Q: The target is the DUF6385 domain-containing protein from Clostridia.

Target sequence: MPNFSVFNLDADVLRTKIFGSENTAIRTDADGRLEIRNISDPVTVTATNLDIRDLSANQDNLLAFGFDGADVQPVRTDADGRLEIRNISDPVTVTGSIQITPTFTEINYIDVDTDDSFTGLDYVDTSTQNMYTFYVYNKGDNPVDIRLDISPDQVTYFTDVAARTLTSGTTDTFVAKTFLRYTRIAYKSTLPGNSTTIDVFFQTQAI

Starting minibinder sequence: SSLAAEARELTKRAGAHKDRLVAENPNPNDPPIQNVDQLQDQGNQAYLEMKQGPISPEREAEVRQLMAELRQLLQ

Modelled complex:
């Protein structure tokens, strides 16, 4: 039976301690907030709006994962942070303008002396070239015969452009009529014992 | 250089040898004709390179081997 009574002489000044099962008072922090250690049941939180701070590169790490049908897999980047895309299973449709920059290449043979027998310049691999031309300038005093050969292998050849005579101080151009992987010009002194000097400009463009 | 002069001379002789082989067999793809045509082209390329400037020691060794092959062919 209780043997004492509690009187509150001032209703605005009553202070009470609440004790749990372990004979310990319910705790608050220094600001009077209730301390809760564990909540045994799920807590449902609802909000009309959730305000969170901006993500920052210095404070936050965001890992993205995909599902491969069996396991969760991280989204991968290269060492520079670029997204790695290995396979795209569906066709990719590209719209807009595509800029194609042609590749220009040239090979020049300056001060080429002619001989009495046809002599070839090295075969050029023209297999990836859309347009190519040999330009020849006879800067010497004697005529020169010039032809164009084509070859599949740099060994077997066919003369695609028959020999033409180029007189002293004149120019001509040579273009293959038939495609094979390798192309060359060959030259010889028109008149035996009467050498000349030619310049050969080979120019090519690929798209 | 004396190597450049040799390359030009042996290339001329290779061309003349090729013309003799073609006169005997007018098939430009006959193996003896193909062989001399390739050596003539290589000799001419070596000459043109040396005429344009110094070549590397490695390339010079290759050219000396080529000259030996041409000398053997044309003996």
């Amino acid at each position: 039976m209780p043997n004492f009574s509690v009187f509150n002489l001032d209703a605005d000044v009553l202070r009470t301690k609440i004790f749990g099962s372990e004979n310990t008072a319910i705790r608050t922090d220094a600001d009077g907030r209730l301390e809760i250690r564990n909540i045994s049941d799920p807590v449902t939180v609802t909000a009309t709006n959730l305000d969170i701070r901006d993500l920052s590169a210095n404070q936050d790490n965001l890992l993205a994962f995909g599902f491969d049908g069996a396991d969760v897999q991280p989204v991968r980047t290269d060492a520079d942070g670029r997204l790695e895309i290995r396979n795209i299973s569906d066709p990719v449709t590209v719209t807009g303008s595509i800029q194609i920059t042609p590749t220009f290449t040239e090979i020049n043979y300056i001060d080429v002396d002619t001989d009495d027998s046809f002599t070839g310049l090295d075969y050029v691999d023209t297999s990836t070239q859309n347009m190519y031309t040999f330009y020849v300038y006879n800067k010497g005093d004697n005529p020169v015969d010039i032809r164009l050969d084509i070859s599949p292998d740099q060994v077997t050849y066919f003369t695609d452009v028959a020999a033409r005579t180029l007189t002293s101080g004149t120019t001509d151009t040579f273009v293959a009529k038939t495609f094979l992987r390798y192309t060359r010009i060959a030259y010889k002194s028109t008149l035996p014992g009467n050498s000349t000097t030619i310049d050969v400009f080979f120019q090519t463009q690929a798209i | 250089s004396s190597l450049a002069a040799e390359a030009r001379e042996l290339t001329k002789r290779a061309g003349a040898h090729k013309d003799r082989l073609v006169a005997e067999n007018p098939n430009p793809n006959d193996p003896p004709i193909q062989n001399v045509d390739q050596l003539q082209d290589q000799g001419n390329q070596a000459y043109l390179e040396m005429k344009q400037g110094p070549i590397s020691p490695e390339r010079e060794a290759e050219v000396r081997q080529l000259m030996a092959e041409l000398r053997q062919l044309l003996q």

A: The structures and the effects on binding are all computed predictions, not measurements.

Q: What does the first trial, Ala16→Gln in the binder's first helix, do?

A: The modelled interface deteriorates sharply. Ala16 only grazes the target's Ser117, and with glutamine the binder cannot be placed with confidence. There may be little room here for anything beyond a methyl group.

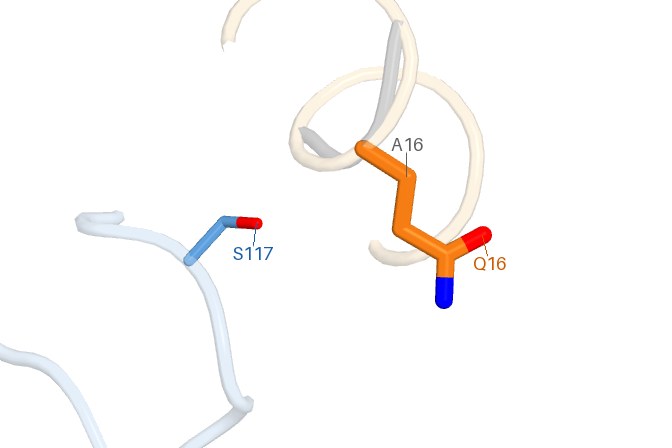
Ala16→Gln is overlaid on the earlier pose beside target Ser117, with the old side chain gray, the new one orange and the target blue. Here and below, any dashes link polar atoms that lie close in one sampled model; a bond that most other predictions lack is treated as absent in the text.

Q: And Ala16→Asp at the same position?

A: Again the modelled interface deteriorates badly, leaving no reliable pose. Aspartate is shorter than glutamine but still larger than alanine, which fits the idea of a tight space beside the target's Ser117.

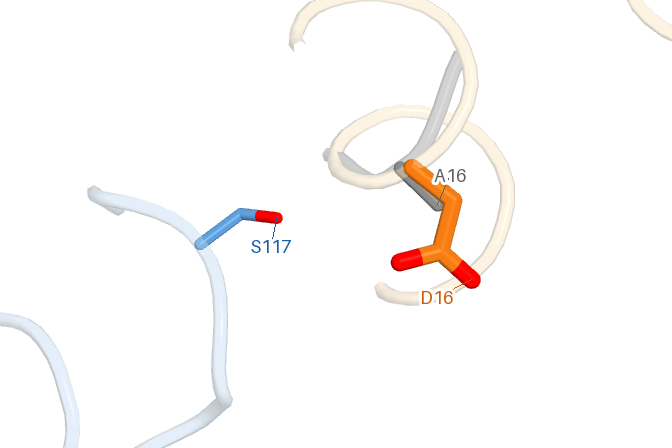
Ala16→Asp is shown with target Ser117.

Q: How does Asp19→Tyr, a turn further along, fare?

A: It brings a large deterioration in the modelled interface. Asp19 hydrogen-bonds to the target's Ser117, while the variant has no dependable placement. A bulky ring probably cannot put its hydroxyl where the compact carboxylate sits.

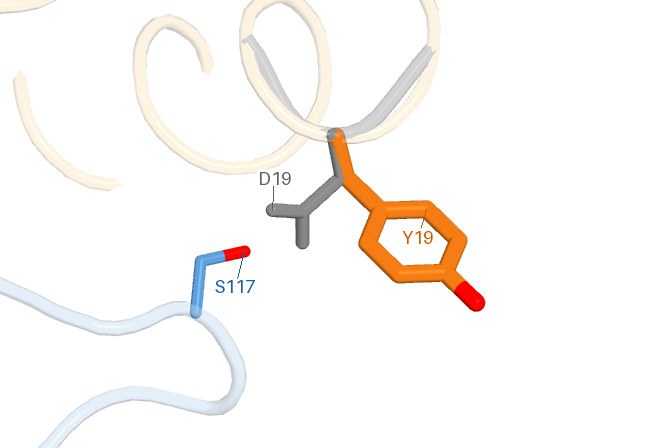
Asp19→Tyr is superimposed on the earlier pose near target Ser117.

Q: What about Asp41→Pro in the binder's second helix?

A: The modelled interface deteriorates severely. Asp41 lies lightly against the target's Gly120, Leu121 and Asp122, and no convincing complex emerges with proline. Lacking a backbone amide hydrogen, proline may distort the helix that presents the neighbouring side chains.

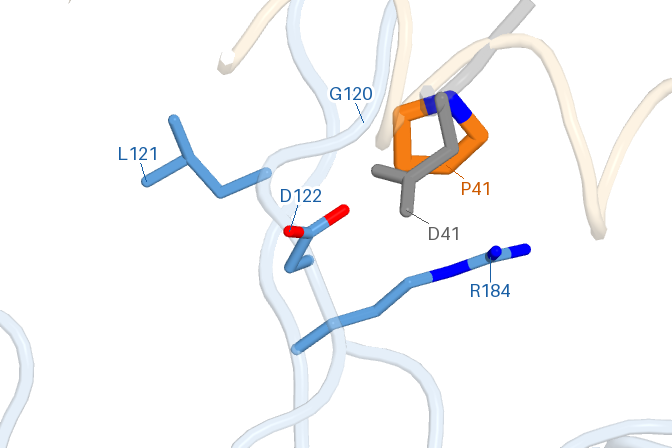
Asp41→Pro appears with target Gly120, Leu121, Asp122 and Arg184.

Q: What happens with Gln52→Tyr, further down that helix?

A: This substitution makes the modelled interface deteriorate greatly. Gln52 only brushes the target's Ile110, so its contacts do not explain why the pose becomes uncertain. Crowding by the aromatic ring is one possibility.

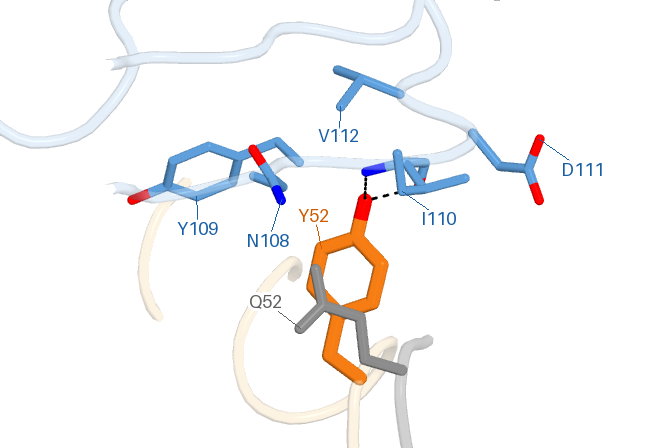
Gln52→Tyr is drawn beside the target stretch from Asn108 to Val112.

Q: What does Asn29→Met do in the binder's loop?

A: The modelled interface deteriorates steeply. Asn29 rests against the target's Thr156 and hydrogen-bonds to the backbone of its Tyr157. Methionine has no side-chain amide to make such a bond, which may be why the variant lacks a clear pose.

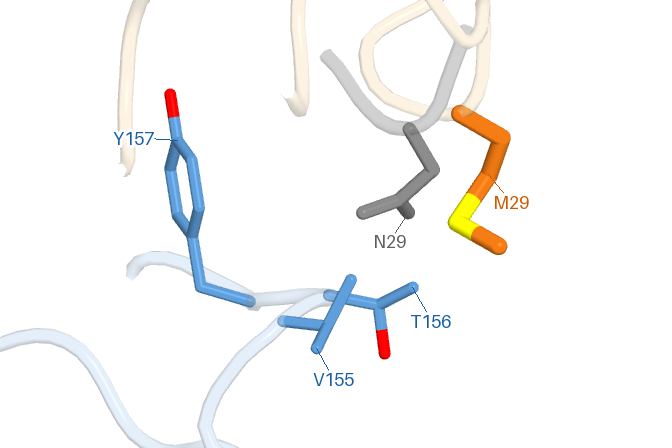
Asn29→Met is shown with target Val155, Thr156 and Tyr157.

Q: How about Arg8→Met, early in the first helix?

A: A major deterioration of the modelled interface follows, with no trustworthy placement. Arg8 lies against the target's Asp113 and forms a salt bridge with its Asp115. Methionine keeps a long, flexible chain but drops the positive charge that seems to suit this acidic loop.

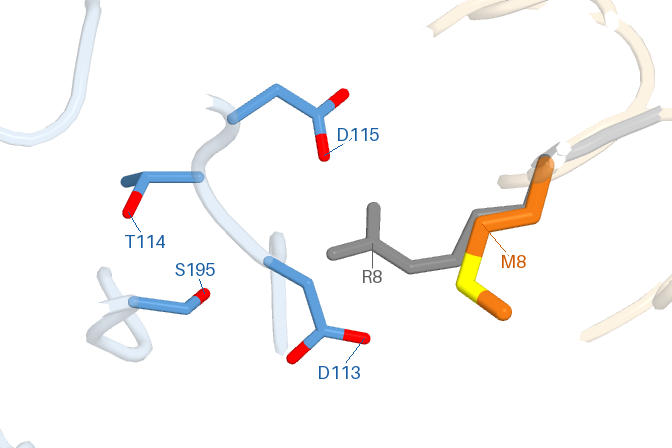
Arg8→Met is overlaid on the earlier pose with target Asp113, Thr114, Asp115 and Ser195.

Q: What comes of Asp37→Tyr in the second helix?

A: The modelled interface deteriorates heavily. Asp37 makes a salt bridge with Arg184 on a target strand, whereas tyrosine leaves the binder's position unresolved. The lost charge pairing, the added bulk or both could be responsible.

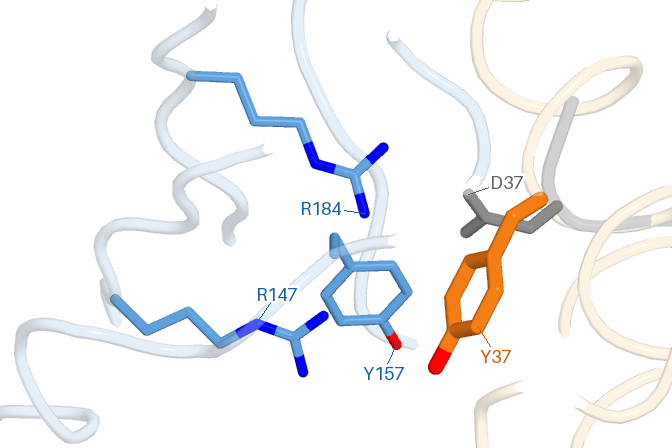
Asp37→Tyr is set on the earlier pose among target Arg147, Tyr157 and Arg184.

Q: And Asp19→Ser, back in the first helix?

A: Here too the modelled interface deteriorates sharply, and the pose is uncertain. Serine can form hydrogen bonds, but may be too short or too weak a partner for the target's Ser117. Taken with tyrosine, this suggests that a hydroxyl cannot stand in for the carboxylate.

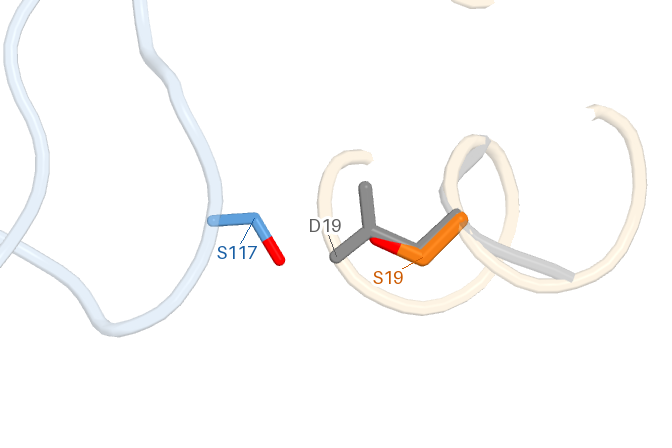
Asp19→Ser is laid over the earlier pose next to target Ser117.

Q: What does the trial of Arg8→Thr give?

A: The modelled interface deteriorates by a wide margin, without a credible docking arrangement. Threonine is polar, but it is short and neutral and cannot reproduce the salt bridge to the target's Asp115. Polarity alone appears insufficient.

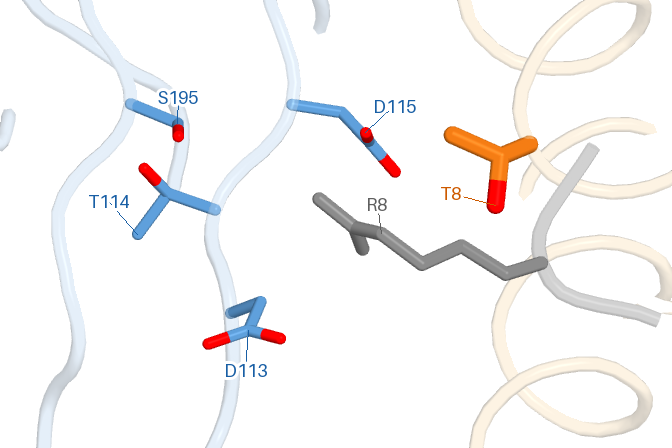
Arg8→Thr appears with target Asp113, Thr114, Asp115 and Ser195.

Q: How does Asn29→His turn out?

A: With histidine, the modelled interface deteriorates badly and no firm pose results. Its ring can hydrogen-bond, but perhaps not in the geometry asparagine offers the backbone of the target's Tyr157. Shape may therefore matter as well as polarity.

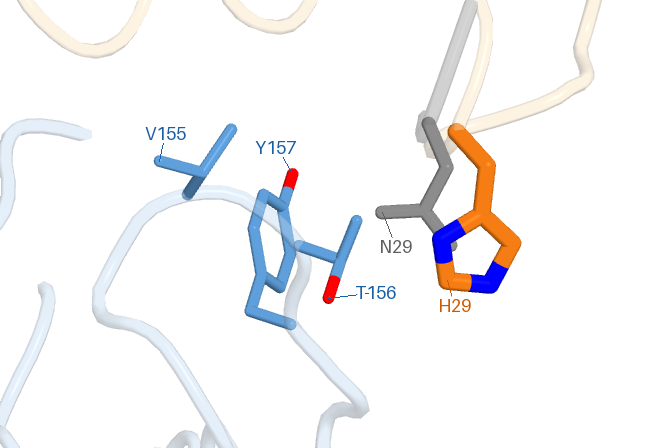
Asn29→His is drawn with target Val155, Thr156 and Tyr157.

Q: What about Gln45→Arg in the second helix?

A: The modelled interface improves, and this variant replaces the starting design as the running best. Gln45 simply rests against the target's Asp122, whereas arginine forms a salt bridge with it. The charge pairing plausibly outweighs the packing lost between the binder's Lys51 and the target's Asp111.

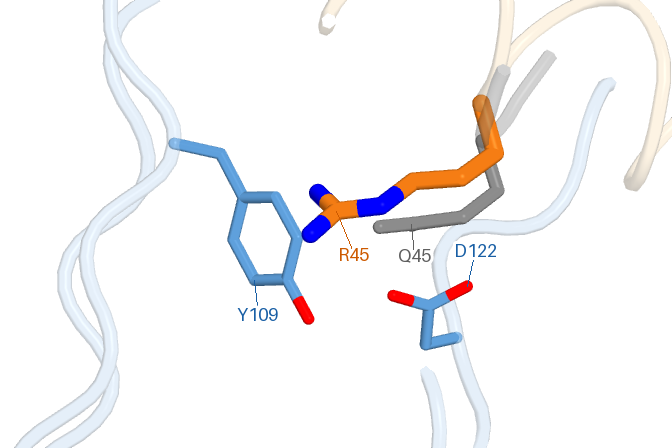
Gln45→Arg is shown with target Tyr109 and Asp122.

Q: With Arg45 carried forward, what does Val22→Leu do in the first helix?

A: It improves the modelled interface and joins the running best. Neither residue keeps a consistent contact with the target, but the binder's Ala16 gains a backbone hydrogen bond to the target's Ser117. The effect is presumably indirect: leucine favors helices more than valine does and may help seat this one.

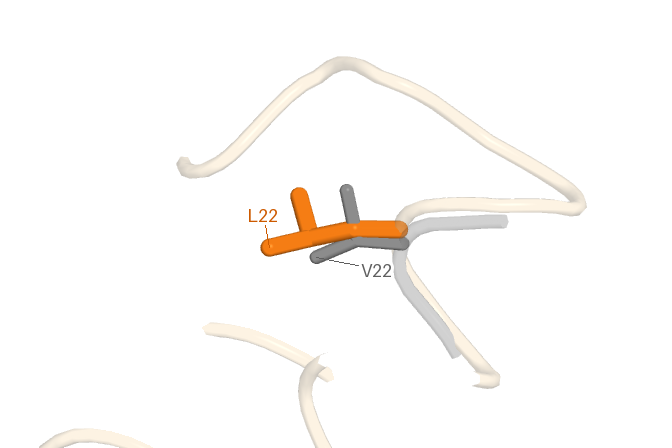
Val22→Leu is shown with no target residue near enough to draw.

Q: How does Arg8→Ser fare on that background?

A: The modelled interface deteriorates drastically. In the running best, Arg8 hydrogen-bonds to the backbone of the target's Thr114 and pairs with its Asp115, while serine yields no reliable complex. As with methionine and threonine, the likely loss is a positive charge on a long side chain.

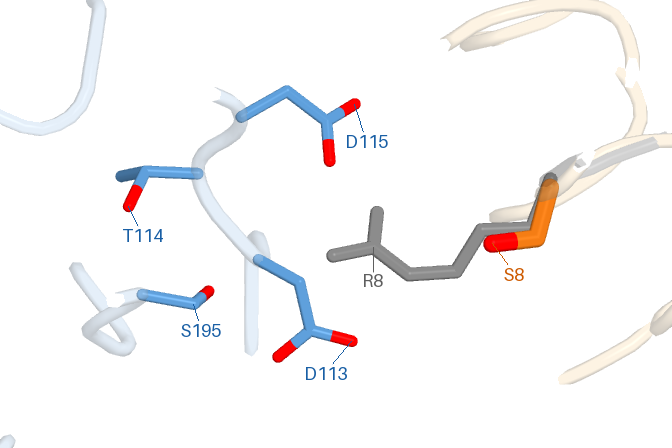
Arg8→Ser is superimposed on the earlier pose with target Asp113, Thr114, Asp115 and Ser195.

Q: What happens with Asp41→Met?

A: The result is an improved modelled interface, so Met41 enters the running best. Just before this substitution, Asp41 sits against the target's Gly120, hydrogen-bonds to its backbone and forms a salt bridge with target Arg184. Methionine trades these for packing against the target's Leu121, Asp122 and Tyr123. Nearby, binder Gln38 gains a hydrogen bond to the backbone of target Gln154, and binder Gln40 settles against target Thr119. A flexible nonpolar chain seems to fit this patch better, and unlike proline it suits a helix.

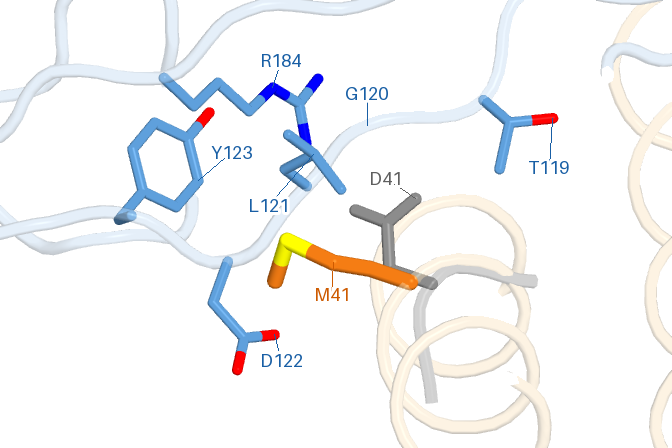
Asp41→Met appears with target Thr119 through Tyr123 and Arg184.

Q: And Pro28→Asp in the binder's loop?

A: The modelled interface is essentially unchanged, and the running best keeps proline. Either residue leans against the target's Tyr157, so that contact does not seem to require the proline ring.

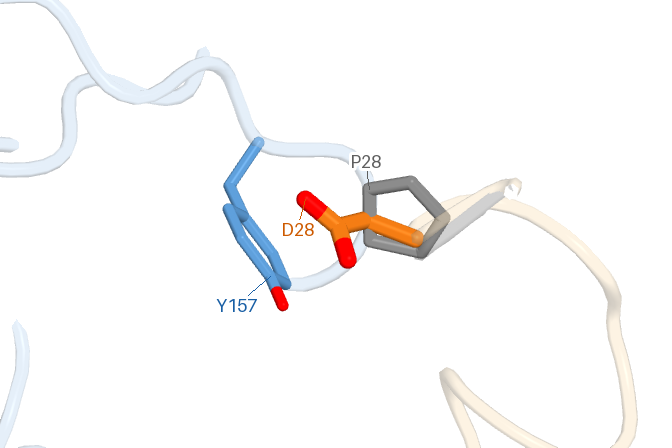
Pro28→Asp is shown beside target Tyr157.

Q: What does Gln52→Asn do?

A: It leaves the modelled interface about level, so Gln52 stays. In the running best, glutamine hydrogen-bonds to the backbone of the target's Ile110, which the shorter asparagine scarcely reaches. That bond apparently contributes little, consistent with tyrosine's trouble here being bulk.

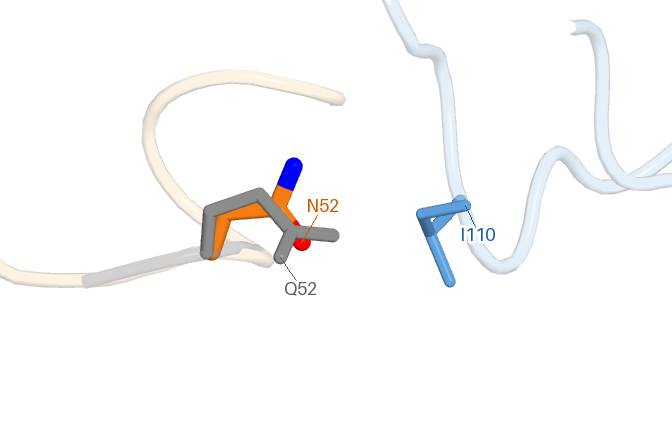
Gln52→Asn is drawn with target Ile110.

Q: Which design ranks best overall?

A: The one carrying Val22→Leu + Asp41→Met + Gln45→Arg. Its modelled interface is greatly improved over the start and is predicted with confidence.

Final sequence: SSLAAEARELTKRAGAHKDRLLAENPNPNDPPIQNVDQLQMQGNRAYLEMKQGPISPEREAEVRQLMAELRQLLQ

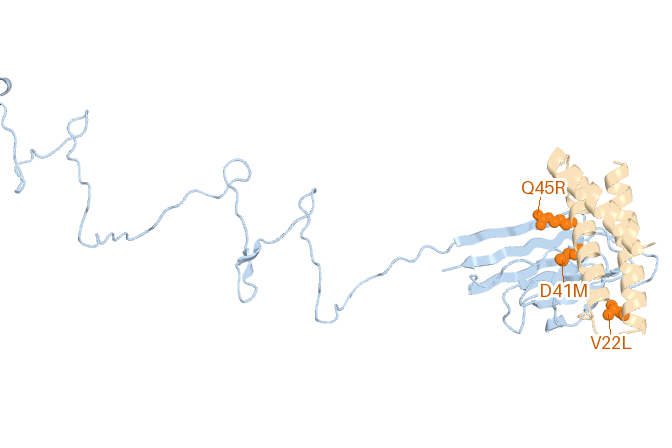
The whole final complex shows the target in pale blue and the binder in pale orange, with binder Leu22, Met41 and Arg45 as orange spheres.

Q: What does this target want from a binder?

A: The predictions favor matched charges: binder Arg8 against target Asp115, binder Arg45 against target Asp122, and binder Asp37 against target Arg184. They also favor compact hydrogen-bonding groups, with binder Asp19 meeting target Ser117 and binder Asn29 meeting the backbone of target Tyr157. Among the binder's nonpolar residues, they prefer a small alanine at 16, a leucine at 22 that seems to act indirectly, and a methionine at 41 lying along the target's Leu121 to Tyr123. The binder's Gln34, Gln40, Asn44, Tyr47 and Lys51 add further polar contacts in the model, though no trial tests them.

The predictions argue against removing the charge at binder positions 8, 19 or 37, enlarging Ala16, exchanging Asn29 for methionine or histidine, and placing proline at 41 or tyrosine at 52. Aspartate at 28 and asparagine at 52 are tolerated, with no predicted gain.